# Editing a minibinder against Paenibacillus YhjD

The target is YhjD from Paenibacillus, possibly a single domain of it: MTNKKVLDNKHKAPLPSEEDAGLIKMCVLLTLVLDVLERDIRIMNISPLKMPDLYIRSLTEVQQRITVQLAETKARMKRQGVKIYSEIRNHEGVEVLYVCRGYQRRFFMLSSFARSEVRRKLGYYLGIDLTQDYAPL

The starting design is a 74-residue minibinder: MSKEVTFESLAEFFNKFYDANPTEKERGERIESFSEEEKEFLRKGFKKLEESGELEKAHFLPEEVLKKLKEVLN

Folding the sequences together gives this model.
Amino acid sequence: MTNKKVLDNKHKAPLPSEEDAGLIKMCVLLTLVLDVLERDIRIMNISPLKMPDLYIRSLTEVQQRITVQLAETKARMKRQGVKIYSEIRNHEGVEVLYVCRGYQRRFFMLSSFARSEVRRKLGYYLGIDLTQDYAPL
Amino acid sequence: MSKEVTFESLAEFFNKFYDANPTEKERGERIESFSEEEKEFLRKGFKKLEESGELEKAHFLPEEVLKKLKEVLN
């Protein structure tokens, strides 16, 4: 791990902002959503469903839309000088180490919170109103 | 609850919190019902996170819920 360098007062880049942290959060969240979609599509391909192609097509279209959004997020990160250099996932959460215009920062998202946010994001793309109260399957 | 206030015990507390309270309404209600023991654990945990600096960007809760929790912990 690279320690934060001592600046000799020769040059100072803009400090990390809430916008930079927001880009990291979006990047992490969209990546998690894509991981979920990839896994579920694979499971559907080997499951004895009556019409798996319709379900898979719908999820693949969502996957493509999220892939575009992730690419846009990464492009904004590059323009702002934000780059991830470490990502660790475990049962507690997701830890990301990133550099922001030379400054090192840490991001953490709790596992249960991440699952809640992924569910909300997927509901949005699937056109499901998660605020409606109706009987689950 | 763990007798030690650590990042890990705080994370475990909130993971159990989400498991027991799957909806936003339930989580809001649960926050209002925290015992004094639970509040003291959380006060110490958040104080440690603030003092460490490296954990201040940890996302255990949505911002609006965190604001409400801080008011309850007062």
């Amino acid at each position: 791990m690279t320690n934060k360098k001592v600046l000799d007062n020769k040059h100072k880049a803009p400090l990390p902002s809430e916008e930079d942290a927001g880009l990291i959060k979006m990047c992490v969240l969209l990546t998690l959503v894509l991981d979920v979609l990839e896994r579920d599509i694979r499971i559907m391909n080997i499951s004895p469903l009556k019409m798996p192609d319709l379900y898979i097509r719908s999820l693949t279209e969502v996957q493509q839309r999220i892939t575009v959004q992730l690419a846009e997020t990464k492009a904004r990160m590059k323009r702002q000088g934000v780059k991830i250099y470490s990502e660790i996932r475990n049962h507690e959460g997701v830890e990301v180490l990133y550099v922001c215009r030379g400054y090192q920062r840490r991001f953490f998202m709790l596992s249960s919170f991440a699952r809640s946010e992924v569910r909300r994001k997927l509901g949005y793309y699937l056109g499901i109103d998660l605020t409606q109260d109706y009987a689950p399957l | 609850m763990s007798k030690e206030v650590t990042f890990e015990s705080l994370a475990e507390f909130f993971n159990k919190f989400y498991d027991a309270n799957p909806t936003e309404k339930e989580r809001g209600e649960r926050i209002e019902s925290f015992s004094e023991e639970e509040k003291e654990f959380l006060r110490k945990g958040f104080k440690k996170l603030e003092e460490s600096g490296e954990l201040e960007k940890a996302h255990f809760l949505p911002e609006e819920v965190l604001k409400k929790l801080k008011e309850v912990l007062n």

The site combines a target strand, Q104 to L110, with the helix that follows it. Binder H59 pairs its backbone with that strand, while binder F7 and F60 rest on target F108. From the binder's first helix, N15 hydrogen-bonds to target S112, and Y18 lies across target L110, S112, F113 and S116.

All structures and binding effects here are computed, not measured. Each variant is built on, and compared with, the best design so far, called the incumbent.

Variant 1. F14Q/F60M replaces two binder rings: F14 grazes target L110, and F60 rests on target F108 and L110. My prediction is that the pair weakens binding. The variant has no reliable pose. Losing aromatic bulk may loosen the interface or the binder's core, but neither edit can be blamed alone.

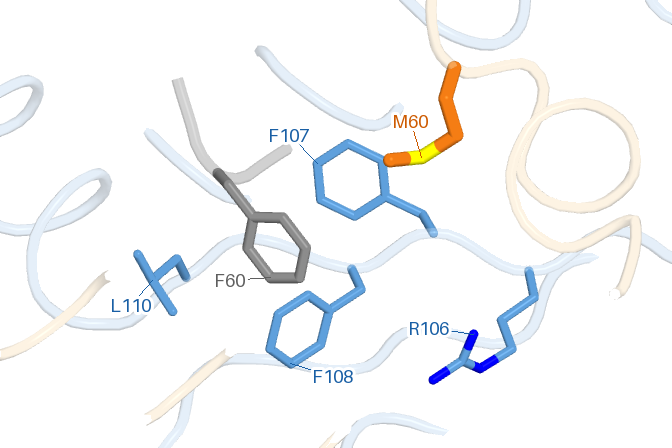
F60M overlaid on the earlier pose, with the old side chain gray, the new one orange and target R106, F107, F108 and L110 blue. Each close-up shows one of several predicted models, with close polar atoms joined by dashes; the text goes by what most predictions agree on, which may be fewer bonds.

Variant 2. F60Y adds a hydroxyl to the loop residue that covers target F108 and L110. Once it is introduced, the design is predicted to become a weaker binder. No dependable pose emerges; plausibly, this greasy patch offers a buried hydroxyl no hydrogen-bond partner.

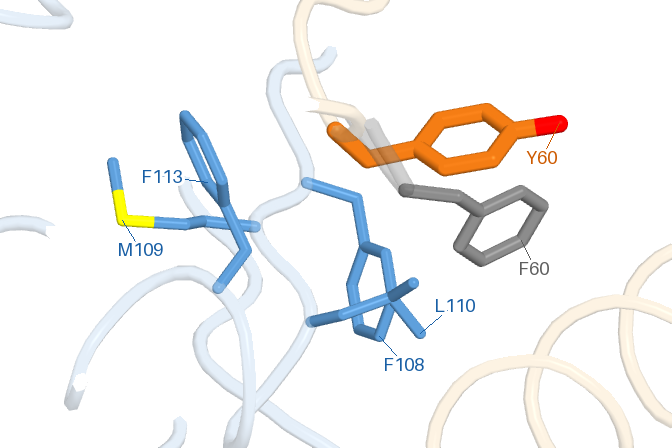
F60Y beside target F108, M109, L110 and F113.

Variant 3. R27H changes a second-helix arginine that just reaches target S116. Should it be made, recognition of the target is expected to deteriorate. The binder cannot be placed with confidence. Arginine's reach or charge may matter, though so faint a contact explains little.

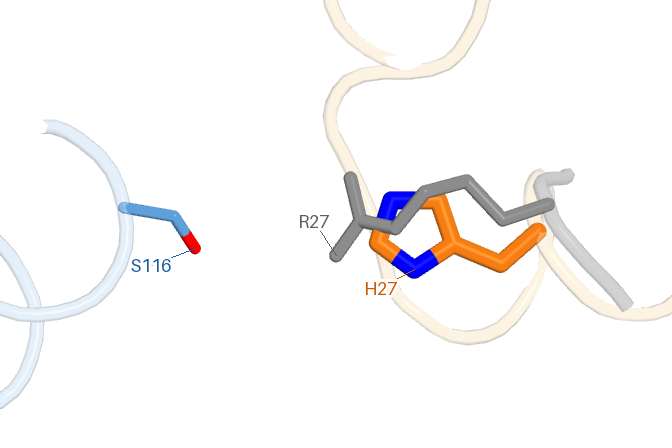
R27H beside target S116.

Variant 4. F14H/L55S/L61E/P62R makes four nonpolar positions polar. Binder F14 grazes target L110, L55 has no stable partner, and L61 skims target F113, against which binder P62 rests. The binder bearing these edits is predicted to underperform the incumbent, still the starting design. Its pose is uncertain, and the cause could lie with any edit.

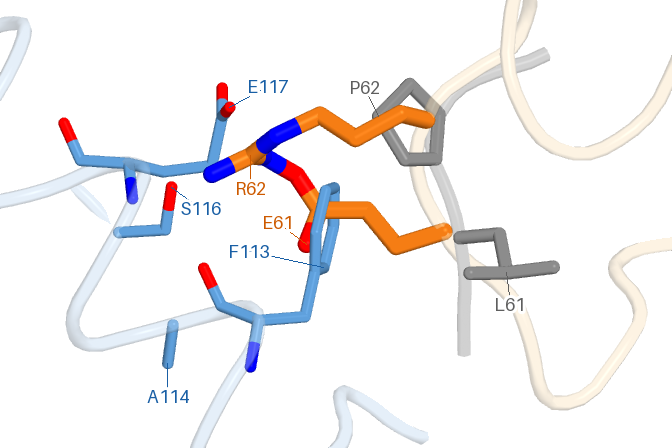
P62R and L61E overlaid on the earlier pose, with target F113, A114, S116 and E117.

Variant 5. E54D/L55N/E56Y/K57E rewrites the stretch where a binder loop enters its strand. E54 brushes target R106, K57 brushes target R105, R106 and F108, and the two residues between hold nothing steadily. If we introduce these edits, we expect much tighter binding, and all four are carried forward. D54 now makes a backbone hydrogen bond to target R105, while N55 lies against that arginine and pairs backbones with target R106. Y56 covers target R106 and F108. E57 forms a salt bridge with target R105, hydrogen-bonds to target Y98 and pairs backbones with target R106 and F108. Longer strand pairing and a better charge match probably both help.

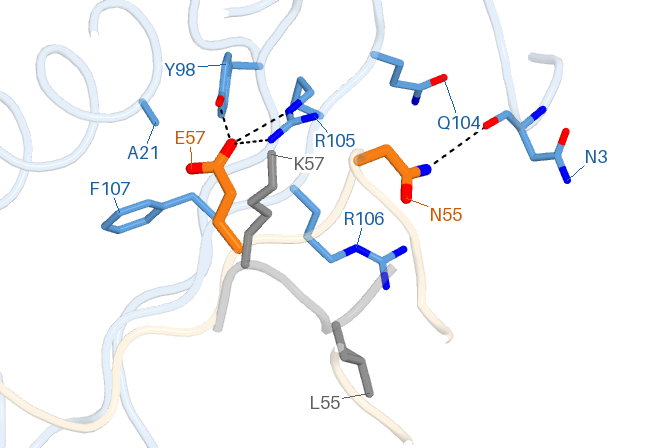
K57E and L55N with target Y98, Q104, R105, R106 and F107.

Variant 6. N15K/F60L alters two residues that touch target L110. N15 also hydrogen-bonds to target S111 and S112, and F60 also covers target F108. In this variant, the modelled bond with the target is far weaker than in the incumbent. K15 only skims target L110 and S112, and L60 loses target F108. Binder Y18 slips off target L110 too. New contacts elsewhere apparently cannot repay the lost hydrogen bonds and packing.

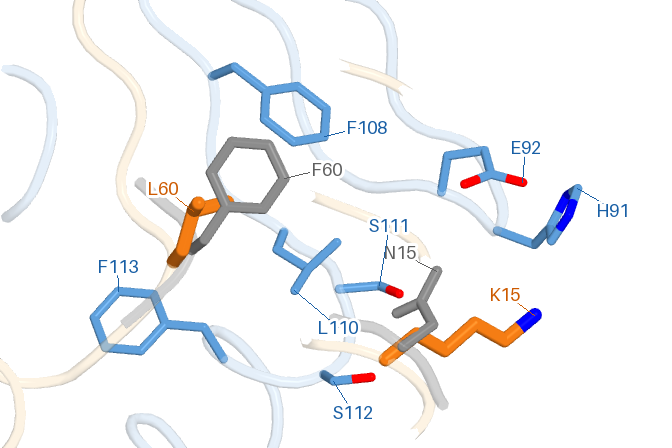
N15K and F60L with target F108, L110, S111 and S112.

Variant 7. D54E/N55L/Y56E/E64D restores three starting residues at positions that engage target R105, R106 and F108, and shortens E64, a fourth-helix residue salt-bridged to target R120. My prediction is that this weakens binding greatly. E54 merely brushes target R106, the other three have no lasting contact, and binder E57 loses target Y98. E57 seems insufficient without its neighbours, although the lost salt bridge may share the blame.

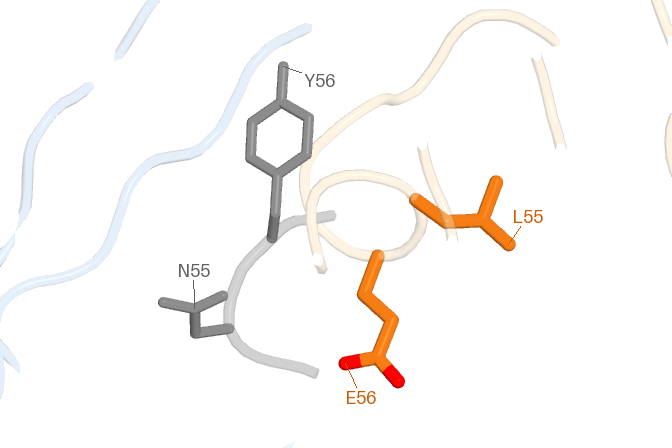
N55L and Y56E, with the old binder overlaid on the new pose.

Variant 8. N55L alone changes the loop residue that lies on target R105 and pairs with the backbone of target R106. Once it is introduced, the design becomes a weaker binder in the model. L55 has no stable contact, binder Y56 leaves target R106 and F108, and binder E57 loses its backbone bond to target R106. Leucine has the same backbone as asparagine, so the side chain probably influences whether this whole segment lines up.

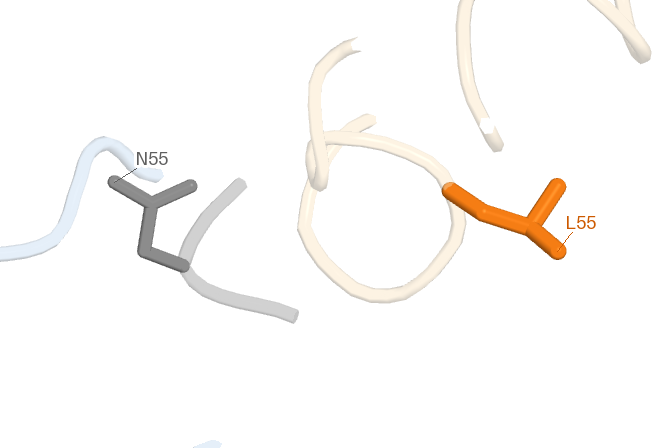
N55L, with the old binder overlaid on the new pose.

Variant 9. N55D/P62R puts an acid at that same position, beside target R105 and R106, and replaces the loop proline resting on target F113. Should both edits be made, recognition is predicted to improve, making this the incumbent. D55 keeps the asparagine's contacts. R62 retains target F113, forms a salt bridge with target E117 and lies against target R120 despite their like charges. The bridge may explain the gain, as may an acid near target R105; the two are not separated.

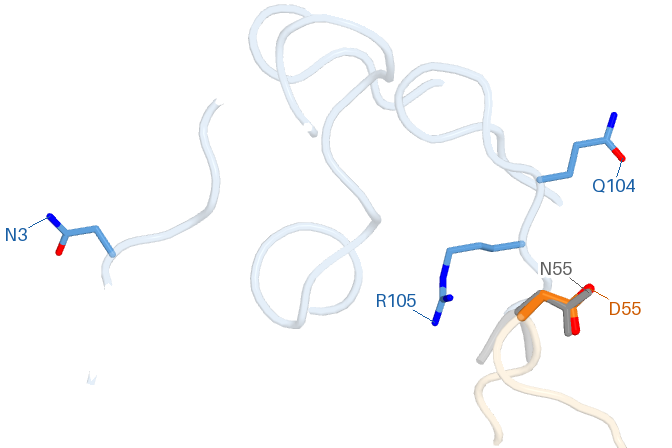
N55D with target N3, Q104 and R105.

Variant 10. E57M/A58W edits the binder strand, where the E57 side chain bonds to target Y98 and R105, and A58 grazes target F108. The binder bearing this pair is predicted to underperform the incumbent. M57 keeps the backbone pairing but trades its polar partners for target A21 and F107, while W58 still hardly meets target F108. The lost polar bonds or the unused bulk could be responsible.

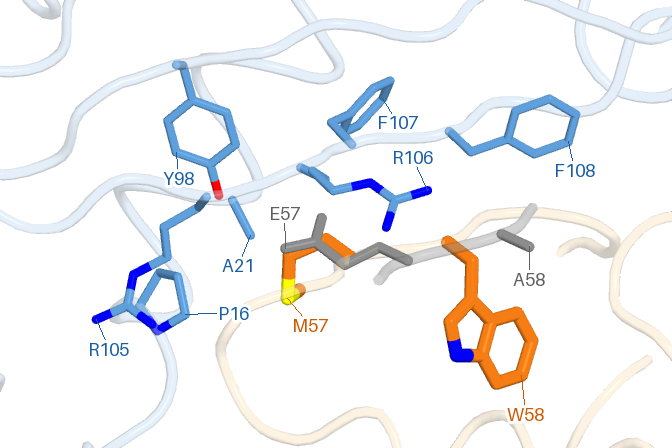
E57M and A58W with target A21, Y98, R105, F107 and F108.

Variant 11. H59V changes the strand residue that sits against target F107 and F113 and pairs backbones with target F108 and L110. If we introduce it, we expect tighter binding, so it joins the incumbent. V59 keeps those contacts and binder A58 settles onto target F108, although binder E57 gives up its bonds to target Y98 and R105. Valine is nonpolar and favors strands, which likely suits a paired position beside aromatic rings.

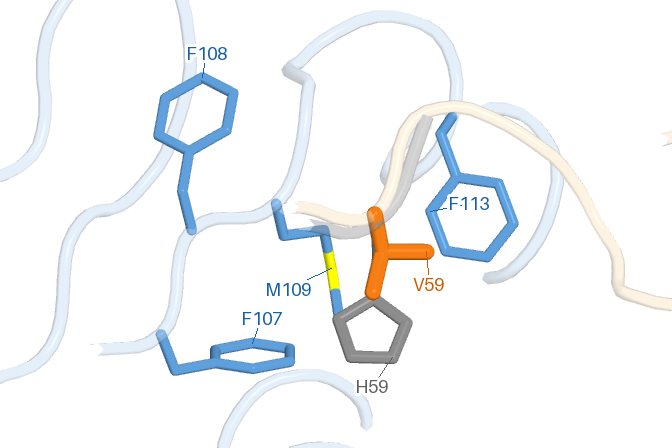
H59V with target F107, F108, M109 and F113.

Variant 12. F7K puts lysine in place of the first-helix ring that leans on target F108. In this variant, the computed bond with the target is far weaker than in the incumbent. No trustworthy pose results. A charge is probably a poor substitute in the nonpolar cluster around target F108.

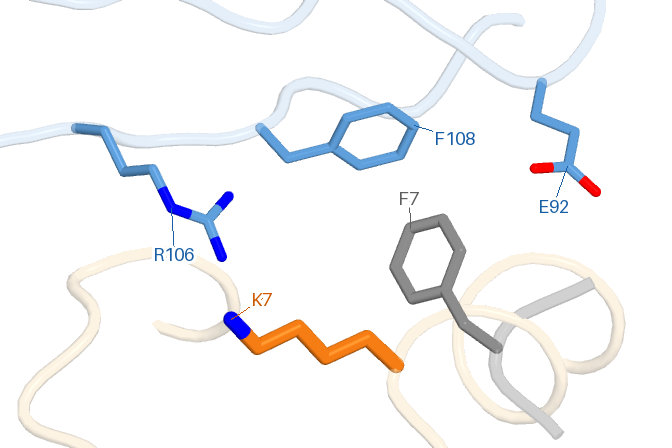
F7K with target E92, R106 and F108.

Variant 13. K25G removes a second-helix side chain that only brushes target D133. My prediction is that it weakens binding sharply. The pose is unresolved, and the old contact does not explain so large an effect. Glycine's flexibility may destabilize the helix.

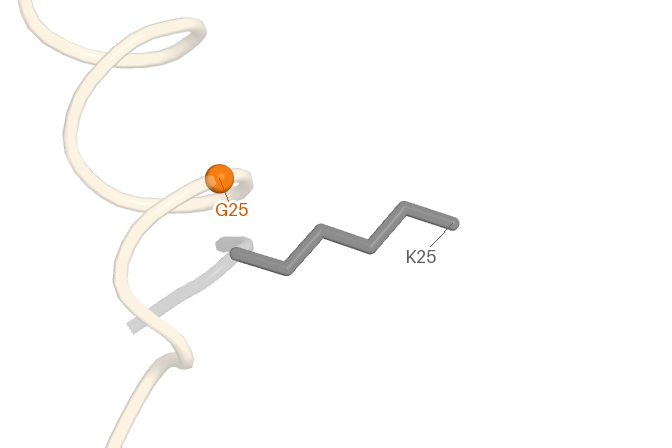
K25G in close-up.

Variant 14. E32K/D55N reverses a second-helix charge with no steady target partner and neutralizes D55, whose backbone pairs with target R106. Once these edits are introduced, the design is expected to become a much weaker binder. There is no reliable pose to inspect. Both edits make the binder more positive, which may suit this arginine-rich site poorly.

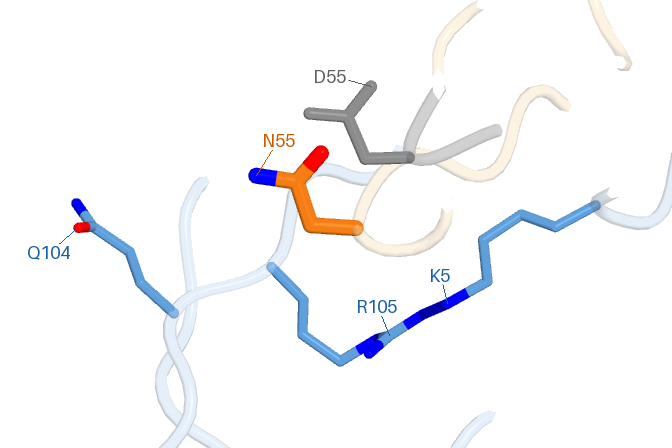
D55N with target K5, Q104 and R105.

Variant 15. D55N/E57L/A58G/V59H spans the segment that pairs with target R106, F108 and L110 and rests on target F107, F108 and F113. The binder bearing these edits is predicted to fall far short of the incumbent. It has no convincing placement. Glycine and the loss of valine may make the strand harder to form, but individual effects are hidden.

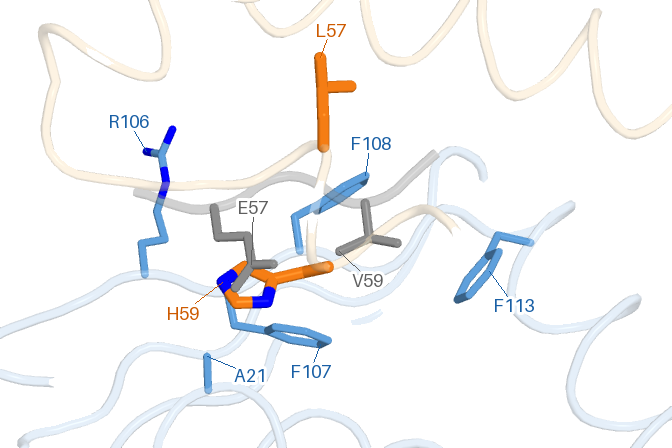
V59H and E57L with target A21, R106, F107, F108 and F113.

Variant 16. N15Q adds one methylene to the first-helix amide that touches target L110 and hydrogen-bonds to target S111 and S112. Should it be made, predicted recognition deteriorates severely. The model settles on no clear pose. Since the amide is retained, these bonds probably depend on asparagine's exact length.

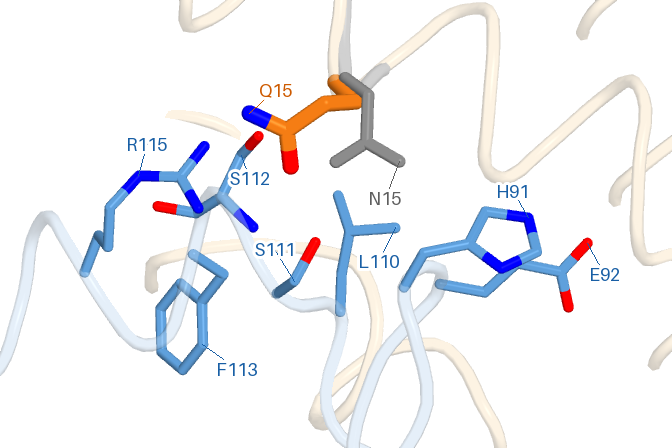
N15Q overlaid on the earlier pose, with target L110, S111 and S112.

Variant 17. N15R/Y18R/I31L/E57F edits two helices and the strand. N15 bonds to target S111 and S112, Y18 spans target L110, S112, F113 and S116, I31 has no regular partner, and E57 pairs with the target strand and touches its F107. If we introduce all four, we expect much looser binding. The pose shifts: R15 moves to target H91, R18 hydrogen-bonds to target S112 and S116 but leaves L110, and F57 reaches target E18 and A21. Binder R27 loses its hydrogen bond to target S116. The new contacts seemingly cannot replace the original fit.

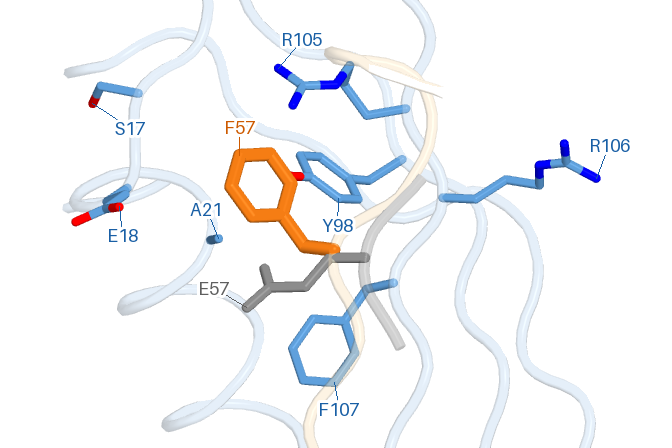
E57F with target E18, A21, Y98, R105 and F107.

Variant 18. F7K/D55N changes the ring on target F108 and the loop residue paired with target R106. In this variant, the predicted bond is far weaker than in the incumbent. No credible pose is found. F7K alone carries a large penalty, so this says little about D55N.

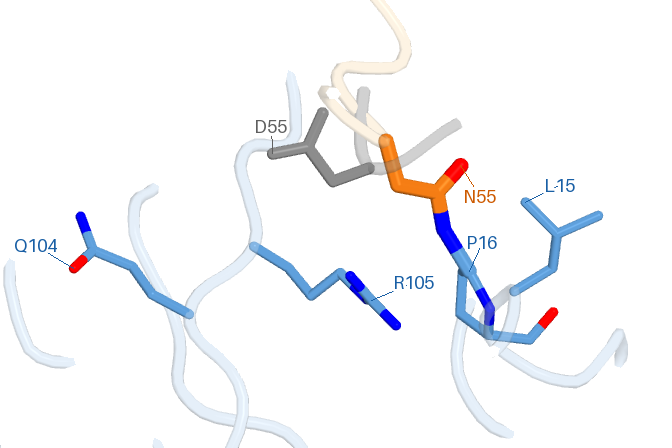
D55N with target L15, P16, Q104 and R105.

The best design is variant 11, which carries E54D/L55D/E56Y/K57E/H59V/P62R. Its interface is confidently modelled, and it is predicted to bind far better than the start.

Its sequence is: MSKEVTFESLAEFFNKFYDANPTEKERGERIESFSEEEKEFLRKGFKKLEESGDDYEAVFLREEVLKKLKEVLN

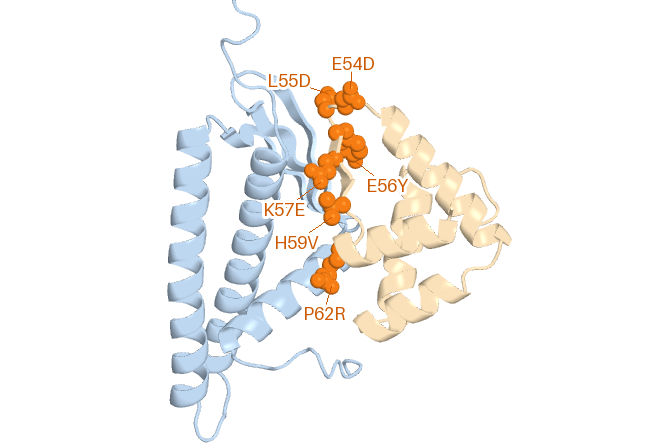
The final complex, with the target pale blue, the binder pale orange and side chains that differ from the start as orange spheres.

The predictions favor a binder that pairs its backbone along the target strand from R106 to L110. At binder position 55 they prefer aspartate or asparagine to leucine, and at 59 they prefer valine to histidine. Binder D54, Y56 and E57 belong to a favored group that places acids near target R105 and a ring over target R106 and F108. Binder R62 adds a salt bridge to target E117, though its separate worth is unknown.

Around that strand, the predictions favor keeping phenylalanine at binder positions 7 and 60 against target F108, and asparagine at 15 for target S111 and S112. Binder Y18 covers the adjoining target helix, although it is never edited alone. The changes to avoid are lysine at binder position 7, a hydroxyl on ring 60, longer side chains at 15, glycine at 25 and histidine at 27. Even residues that scarcely meet the target can matter to predicted binding.